Mutating an antibody Fv against Arabidopsis At5g54830

The target was the cytochrome b561, DM13 and DOMON domain-containing protein At5g54830 from Arabidopsis thaliana.

Target sequence, possibly a single domain: SSLIGHESEFKMLQHQLRGVFTVVDDCSFRVSRFDMLSGSEVHWWGAMSSDFDNMTNDGFVISDQKLNQTFKNSSFIVRLLGNVTWDKLGVVSVWDLPTASDFGHVLLS

Starting Fv, numbered sequentially along each chain: VH: QVQLQQSGPRLVRPSQTLSLTCAISGDSVSSNSAAWSWIRQSPSRGLEWLGRTYYRSKWYNDYAVSVKSRITVNPDTSRNQFTLQLNSVTPEDTALYYCARGRYYWGFDYWGQGTLVTVSS VL: QSALTQPASVSGSPGQSITISCTGTSSDVGGYNYVSWYQQHPDKAPKVLLYHVSNRPSGVSSRFSGSKSGNTASLTISGLQAEDQADYHCSSYTSSSTLVFGGGTKLTVL

Co-folded model of the target and the binder:
């Protein structure tokens, strides 16, 4: 994908979310210097745009790696689910599903 | 355009269950962009959020710690409304009760008209 | 007692600016940007003035503005008018997925 090597900082919205997002290959990305206060049921979330209705109605889980703890200055690789490709993503969000809350996101387009 | 209309009794005896209903027009109780809350107000405690119900692929509830053991908030999709049940009331539960629509990150943008509930013998 | 601390009252004269504070902890105001402010006139339901700390819904005057520093959020009302005399409440999301309100502030316009 032409996105490989894309790097940007999360837009901080809630839960003190910070970090750097880097596309590593066709099926994974890295987060570094990642900070987050815990939420209720937090997921790696994908959508075509950061518009609230798009995120809520048409967004989807992009990785089965759970975000069920507080993170401080953490770095790790996140693997996309097998049916997820970069061309289906305009945004990657740290999303709390029960509250429909965008903790923060990066734009890919 | 969204309107919330409250109903229910204004006098409840101690130890009984306080039950209130909030009817919704202009939106759906199962809207995946909203959450439906009960909030009460008294001179001594001010505004106090009690709990909410909302639909996000399944139904969820969140309740304030102070009332968690006594409260239930239920949706009714067929009537497009939601209810408050507060068990084992005491005179300390006397308050003006509001229902409200919120988006989690947007605050409470629509409120019902308020129902003053008195708990006394 | 309320989870968030607000002054019980503030006052100002027409045309002046005033600020109302709302102090919580790192588990609510300090940790999240889900702070909202409400105006309440006598015998009426609260009306949202600000959400997400500083965002104004459509129809709310630009005289109302909000900010946050550390564990304290602030509502500023510029160009005070007689109609601004009301109670003002803040609220915040908490780490336990609940909401809490401040104790309320009565604004008197002198």
């Amino acid at each position: 994908s032409s996105l490989i090597g894309h790097e940007s900082e999360f837009k901080m919205l809630q839960h003190q979310l910070r970090g750097v997002f880097t596309v590593v290959d066709d099926c994974s990305f890295r987060v570094s210097r990642f900070d987050m206060l815990s939420g209720s049921e937090v997921h790696w979330w994908g959508a075509m745009s950061s518009d609230f209705d798009n995120m809520t109605n048409d967004g989807f889980v992009i990785s089965d790696q759970k975000l069920n703890q507080t993170f401080k200055n953490s770095s790790f690789i996140v693997r996309l689910l097998g049916n997820v490709t970069w061309d289906k993503l305009g945004v990657v969000s740290v999303w709390d599903l029960p509250t429909a809350s965008d903790f923060g996101h990066v734009l890919l387009s | 355009q969204v309107q919330l209309q409250q109903s229910g009794p204004r006098l409840v005896r101690p130890s009984q269950t306080l039950s209130l209903t909030c009817a919704i027009s202009g939106d759906s109780v199962s809207s995946n962009s909203a959450a439906w809350s009960w909030i009460r107000q008294s001179p001594s405690r001010g505004l106090e959020w009690l709990g909410r119900t909302y639909y996000r692929s399944k139904w969820y509830n969140d309740y304030a710690v102070s009332v968690k053991s006594r409260i239930t908030v239920n949706p009714d999709t067929s009537r497009n409304q939601f209810t408050l049940q507060l068990n084992s009331v005491t005179p300390e539960d006397t308050a003006l009760y509001y229902c409200a629509r919120g988006r989690y990150y947007w605050g409470f943008d629509y409120w019902g008209q308020g129902t003053l509930v008195t708990v006394s013998s | 007692q309320s989870a968030l601390t607000q002054p019980a009252s503030v006052s100002g004269s027409p045309g002046q600016s005033i600020t109302i504070s709302c102090t919580g902890t790192s588990s609510d105001v300090g940790g999240y940007n889900y702070v909202s402010w409400y105006q309440q006139h006598p015998d009426k339901a609260p009306k949202v003035l600000l959400y997400h700390v500083s965002n104004r819904p459509s129809g709310v005057s630009s005289r109302f503005s909000g900010s946050k520093s550390g564990n304290t959020a602030s509502l500023t009302i510029s160009g005070l008018q007689a109609e601004d005399q009301a109670d003002y409440h803040c609220s915040s999301y908490t780490s336990s997925s609940t909401l809490v309100f401040g104790g309320g502030t009565k604004l008197t316009v002198l």

Every structure and effect described here came from computing and comparing models of the interface, and none was measured.

Round 1 combined heavy-chain p.Arg52Tyr + p.Gly107Ala with light-chain p.Gly31Ser, and was predicted to be neutral, leaving the design as poor as before. Neither version could be placed reliably on the target, so there were no contacts to compare. All three mutations were nevertheless carried forward in the best design so far.

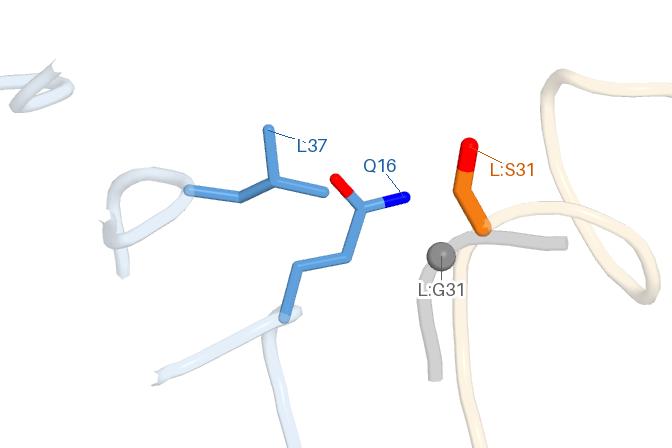
Light-chain p.Gly31Ser, with the old residue in gray, the new side chain in orange and target Gln16 and Leu37 in blue. Dashes in these pictures mark polar contacts in a single prediction; the discussion ignores those that don't recur across predictions.

Round 2 tried heavy-chain p.Tyr104His with light-chain p.His52Tyr + p.Ser97Asn, and the prediction stayed equally poor. The antibody still lacked a dependable orientation, and the mutations were dropped.

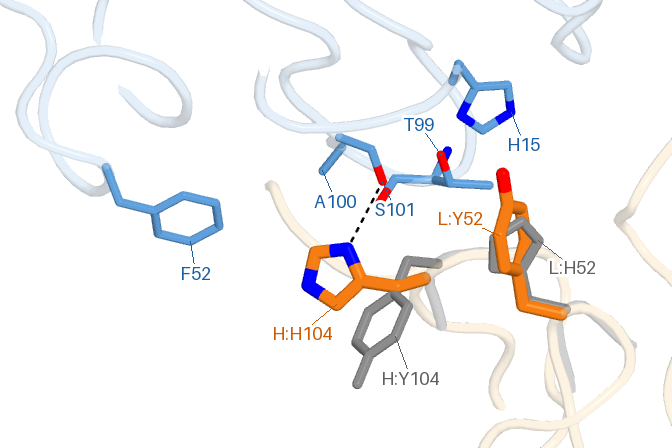
Heavy-chain p.Tyr104His and light-chain p.His52Tyr near target His15, Phe52, Thr99, Ala100 and Ser101, with the old binder overlaid on the new pose.

In round 3, light-chain p.Tyr32His made no predicted difference. With either ring at this CDR-L1 position, the placement was too uncertain to interpret. Tyrosine stayed.

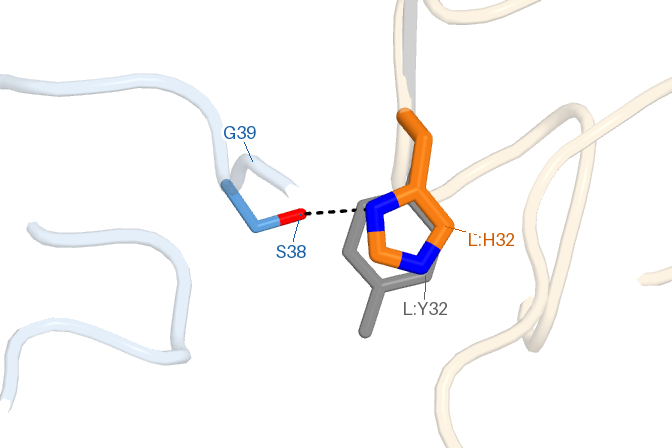
Light-chain p.Tyr32His beside target Ser38 and Gly39, with the old binder overlaid on the new pose.

Round 4 introduced light-chain p.His52Tyr alone, which was predicted to be strongly advantageous and was kept. The complex now had a credible arrangement, although the new CDR-L2 tyrosine only grazed target Leu13 and Gln14. Such slight contact did not explain so large a gain. The same mutation had achieved nothing in round 2, suggesting that one or both of its companions there had masked the benefit.

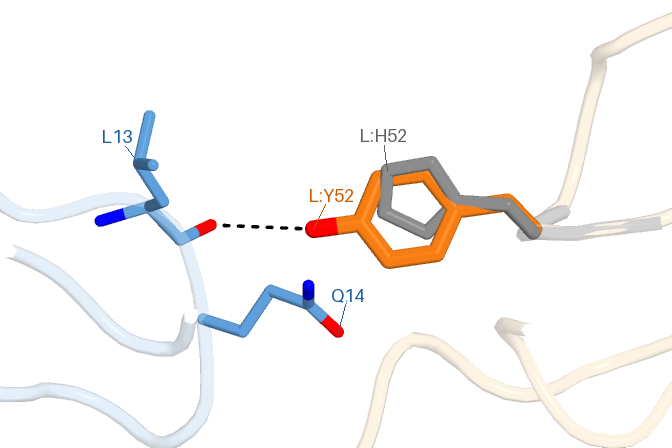
Light-chain p.His52Tyr beside target Leu13 and Gln14, with the old binder overlaid on the new pose.

Heavy-chain p.Arg56Trp, in round 5, was predicted to be severely damaging and was discarded. The CDR-H2 arginine had hydrogen-bonded to the target backbone at Leu97 and Pro98, in a helical segment, while lying against Leu97. With tryptophan, no reliable complex emerged. A rigid, bulky ring probably could not replace arginine's reach and hydrogen-bond donors.

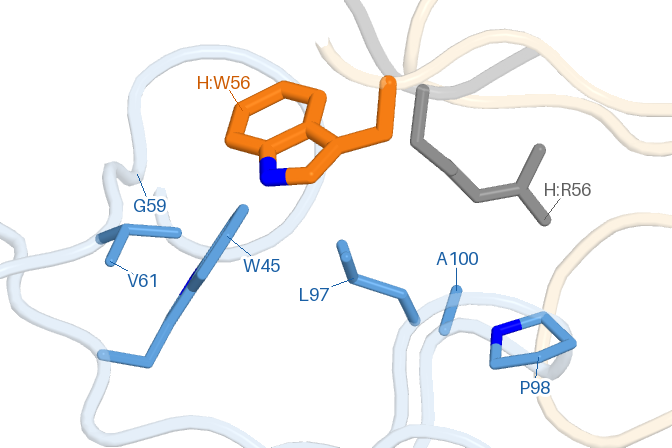
Heavy-chain p.Arg56Trp with target residues including Leu97, Pro98 and Ala100.

Round 6 joined heavy-chain p.Ser31Arg + p.Tyr104Arg to light-chain p.Ser95Asp, a set predicted to be very damaging. Beforehand, heavy-chain Ser31 had made no consistent contact, heavy-chain Tyr104 had rested on target Phe52, and the backbone of light-chain Ser95 had hydrogen-bonded to target Ser38. Afterwards the placement became uncertain. No single mutation could be blamed, and none was retained.

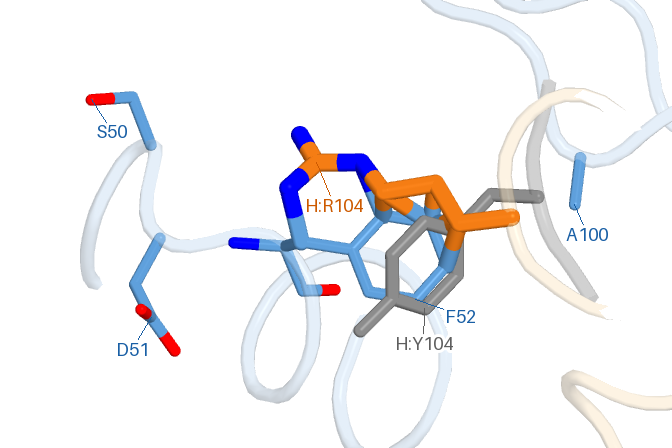
Heavy-chain p.Tyr104Arg near target Ser50, Asp51, Phe52 and Ala100, with the old binder overlaid on the new pose.

In round 7, heavy-chain p.Ser33Thr + p.Arg103Thr was predicted to be highly damaging and was set aside. Ser33 in CDR-H1 had only brushed target Ala100, as Arg103 in CDR-H3 had brushed target Thr99. These faint contacts did not account for the loss of a dependable complex.

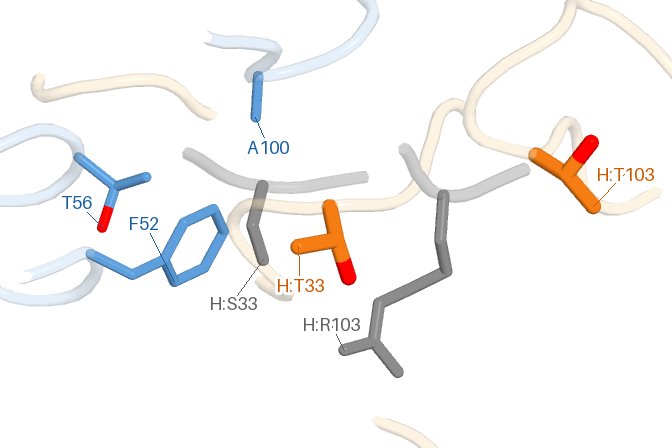
Heavy-chain p.Ser33Thr + p.Arg103Thr with target Phe52, Thr56 and Ala100.

Round 8 tested heavy-chain p.Ala35Ile, which was predicted to be tolerated. The CDR-H1 alanine had scarcely reached target Pro98, whereas the larger isoleucine packed against its nonpolar ring. Heavy-chain Arg56 and Trp106 also gained packing there, but heavy-chain Tyr52, Tyr104 and Tyr105 lost theirs on target Pro98, Phe52 and Gln14, respectively. Gains and losses apparently cancelled, and alanine stayed.

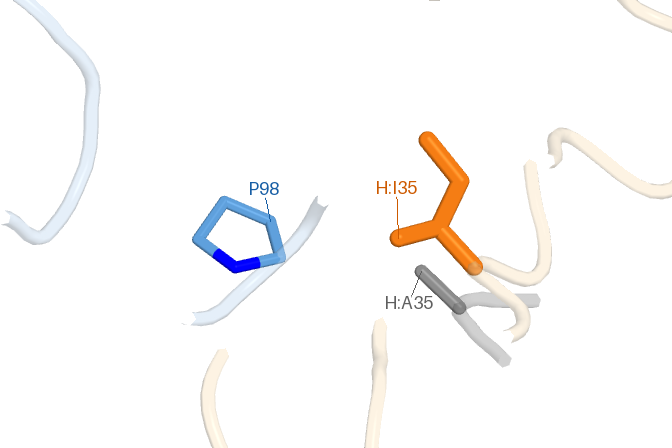
Heavy-chain p.Ala35Ile beside target Pro98.

Round 9 brought together heavy-chain p.Ser37Asn + p.Tyr104Arg and light-chain p.Ser97Gln. The set was predicted to be advantageous and became the best design so far. Heavy-chain position 37 made no consistent target contact with either residue. Heavy-chain Arg104 lay against target Phe52 as tyrosine had, a plausible exchange because arginine's flat, charged end suits aromatic rings.

In CDR-L3, light-chain Ser97 had hydrogen-bonded to the backbone of target Gly39. The longer glutamine instead bonded to target Ser38 and packed against Ser40. Heavy-chain Trp106 also gained packing on target Ser40 and Pro98. A closer fit to the serine-rich target loop may have helped, but the credit could not be divided among the mutations.

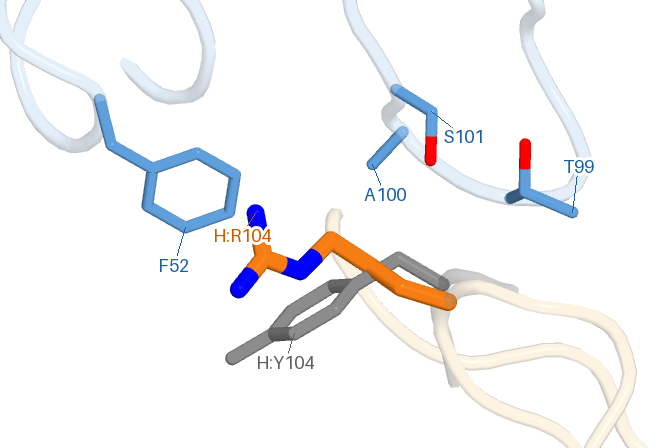
Heavy-chain p.Tyr104Arg with target Phe52, Thr99, Ala100 and Ser101.

Light-chain p.Ser31Asp, in round 10, was predicted to be severely damaging and was rejected. The CDR-L1 serine had lightly touched target Gln16 and Leu37, while aspartate held no lasting contact. Despite new hydrogen bonds elsewhere, neighbouring light-chain Tyr32 lost a hydrogen bond to target Ser38, and heavy-chain Tyr105 and Trp106 lost packing on target Gln14 and Pro98, respectively. A negative charge near the nonpolar leucine may have unsettled the fit.

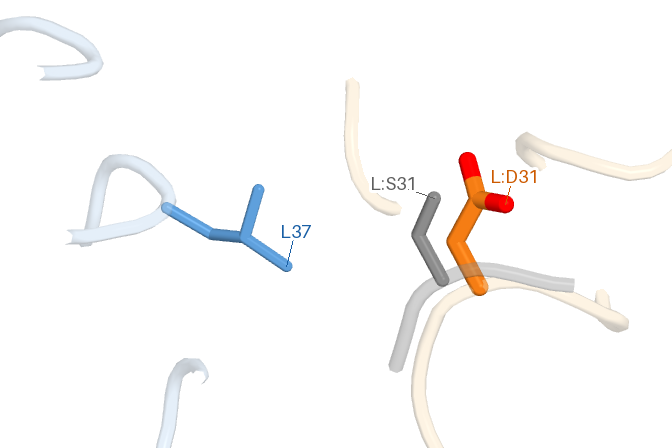
Light-chain p.Ser31Asp near target Leu37.

Round 11 paired heavy-chain p.Ser31Arg with light-chain p.Arg56Gln, and the result was predicted to be damaging. Neither position engaged the target consistently before or after, so the effect was presumably indirect. Heavy-chain Asn32 and light-chain Tyr52 gained hydrogen bonds, but light-chain Tyr32 lost its packing on target Leu37 and a hydrogen bond to Ser38. The pair was dropped.

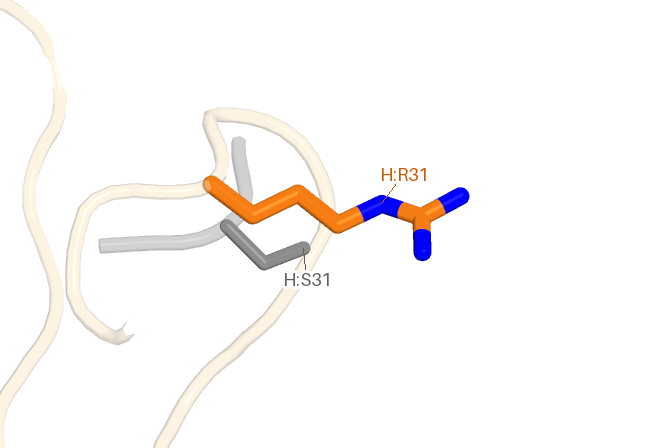
Heavy-chain p.Ser31Arg, with no target residue close enough to draw.

For round 12, heavy-chain p.Ala35Val + p.Arg103Thr was predicted to be tolerated. Valine turned alanine's glancing contact with target Pro98 into packing, while threonine, like arginine, merely skimmed target Thr99. As in round 8, heavy-chain Tyr52 lost its packing on that proline, suggesting that larger residues at position 35 competed with it for space. Neither mutation was adopted.

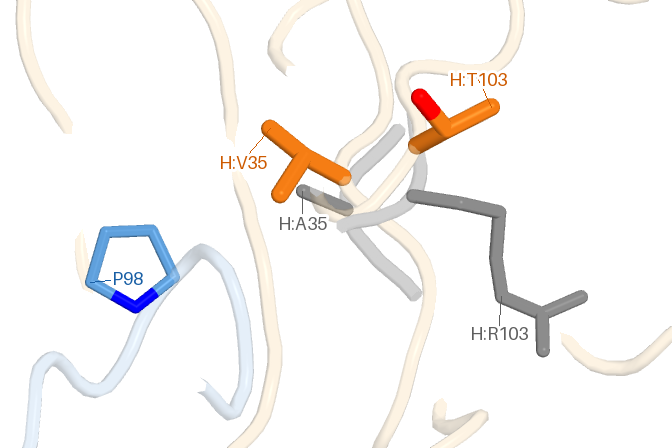
Heavy-chain p.Ala35Val + p.Arg103Thr with target Pro98.

In round 13, heavy-chain p.Arg103Leu was predicted to be damaging and was not kept. Leucine gave up arginine's faint contact with target Thr99. Some contacts formed elsewhere, but heavy-chain Trp106 lost packing on target Ser40 and Pro98, and light-chain Tyr32 again lost a hydrogen bond to target Ser38. A nonpolar side chain here may have shifted CDR-H3.

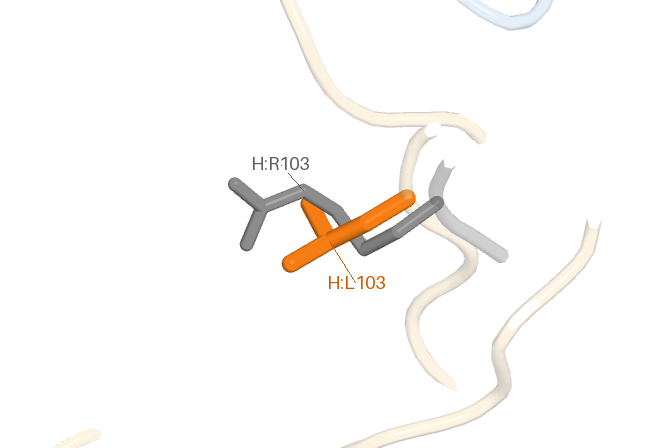
Heavy-chain p.Arg103Leu, with no target residue near enough to show.

Round 14 made heavy-chain p.Arg103Thr alone, and it was predicted to be tolerated. Threonine preserved the light touch on target Thr99, where heavy-chain Arg104 gained packing, while heavy-chain Tyr105 lost its packing on target Gln14. Arginine was retained, although its charge seemed dispensable. The damage in round 7 therefore probably involved heavy-chain p.Ser33Thr or the combination, though the background design had since changed.

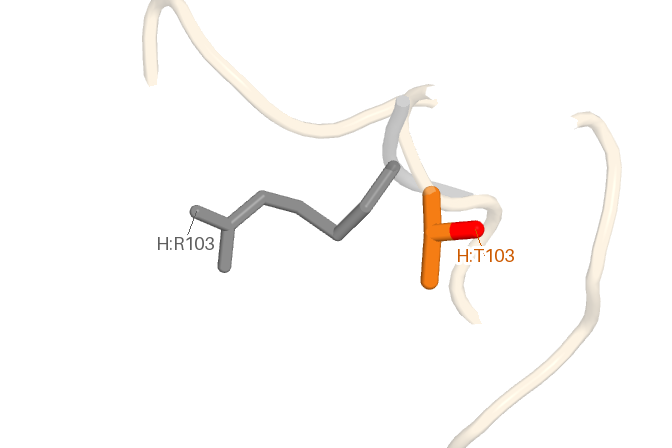
Heavy-chain p.Arg103Thr, with no target residue within drawing range.

The best design overall came from round 9. It carried heavy-chain p.Ser37Asn + p.Arg52Tyr + p.Tyr104Arg + p.Gly107Ala and light-chain p.Gly31Ser + p.His52Tyr + p.Ser97Gln. It was predicted to be far better than the start, with moderate confidence in its interface.

Final sequence: VH: QVQLQQSGPRLVRPSQTLSLTCAISGDSVSSNSAAWNWIRQSPSRGLEWLGYTYYRSKWYNDYAVSVKSRITVNPDTSRNQFTLQLNSVTPEDTALYYCARGRRYWAFDYWGQGTLVTVSS VL: QSALTQPASVSGSPGQSITISCTGTSSDVGSYNYVSWYQQHPDKAPKVLLYYVSNRPSGVSSRFSGSKSGNTASLTISGLQAEDQADYHCSSYTSSQTLVFGGGTKLTVL

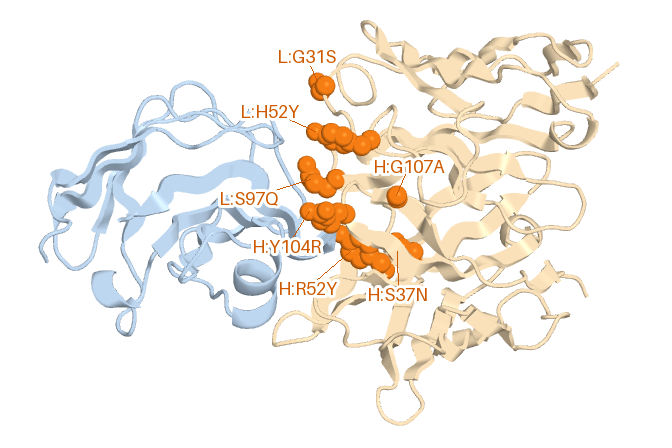
The final complex, with the target in pale blue, the binder in pale orange and side chains that differ from the start as orange spheres.

The predictions favored aromatic and hydrogen-bonding side chains against this target. Heavy-chain Tyr52, Tyr54, Tyr60 and Trp106 covered the nonpolar patch at target Leu97 and Pro98, whose backbone accepted hydrogen bonds from heavy-chain Arg56. Either tyrosine or arginine at heavy-chain position 104 could lie against target Phe52.

On the target's loops, the favored design placed light-chain Tyr34 against Gln14 and His15, and used light-chain Tyr32, Tyr93, Gln97 and the Ser95 backbone to hydrogen-bond along target Ser38 to Ser40. Tyrosine at light-chain position 52 gave the clearest single benefit. The bond from light-chain Tyr32 to target Ser38 looked worth preserving, since its loss repeatedly accompanied damage.

Extra bulk at heavy-chain position 35 brought no predicted gain. The models favored keeping a polar residue rather than leucine at heavy-chain position 103, and above all avoiding tryptophan at heavy-chain position 56 and aspartate at light-chain position 31.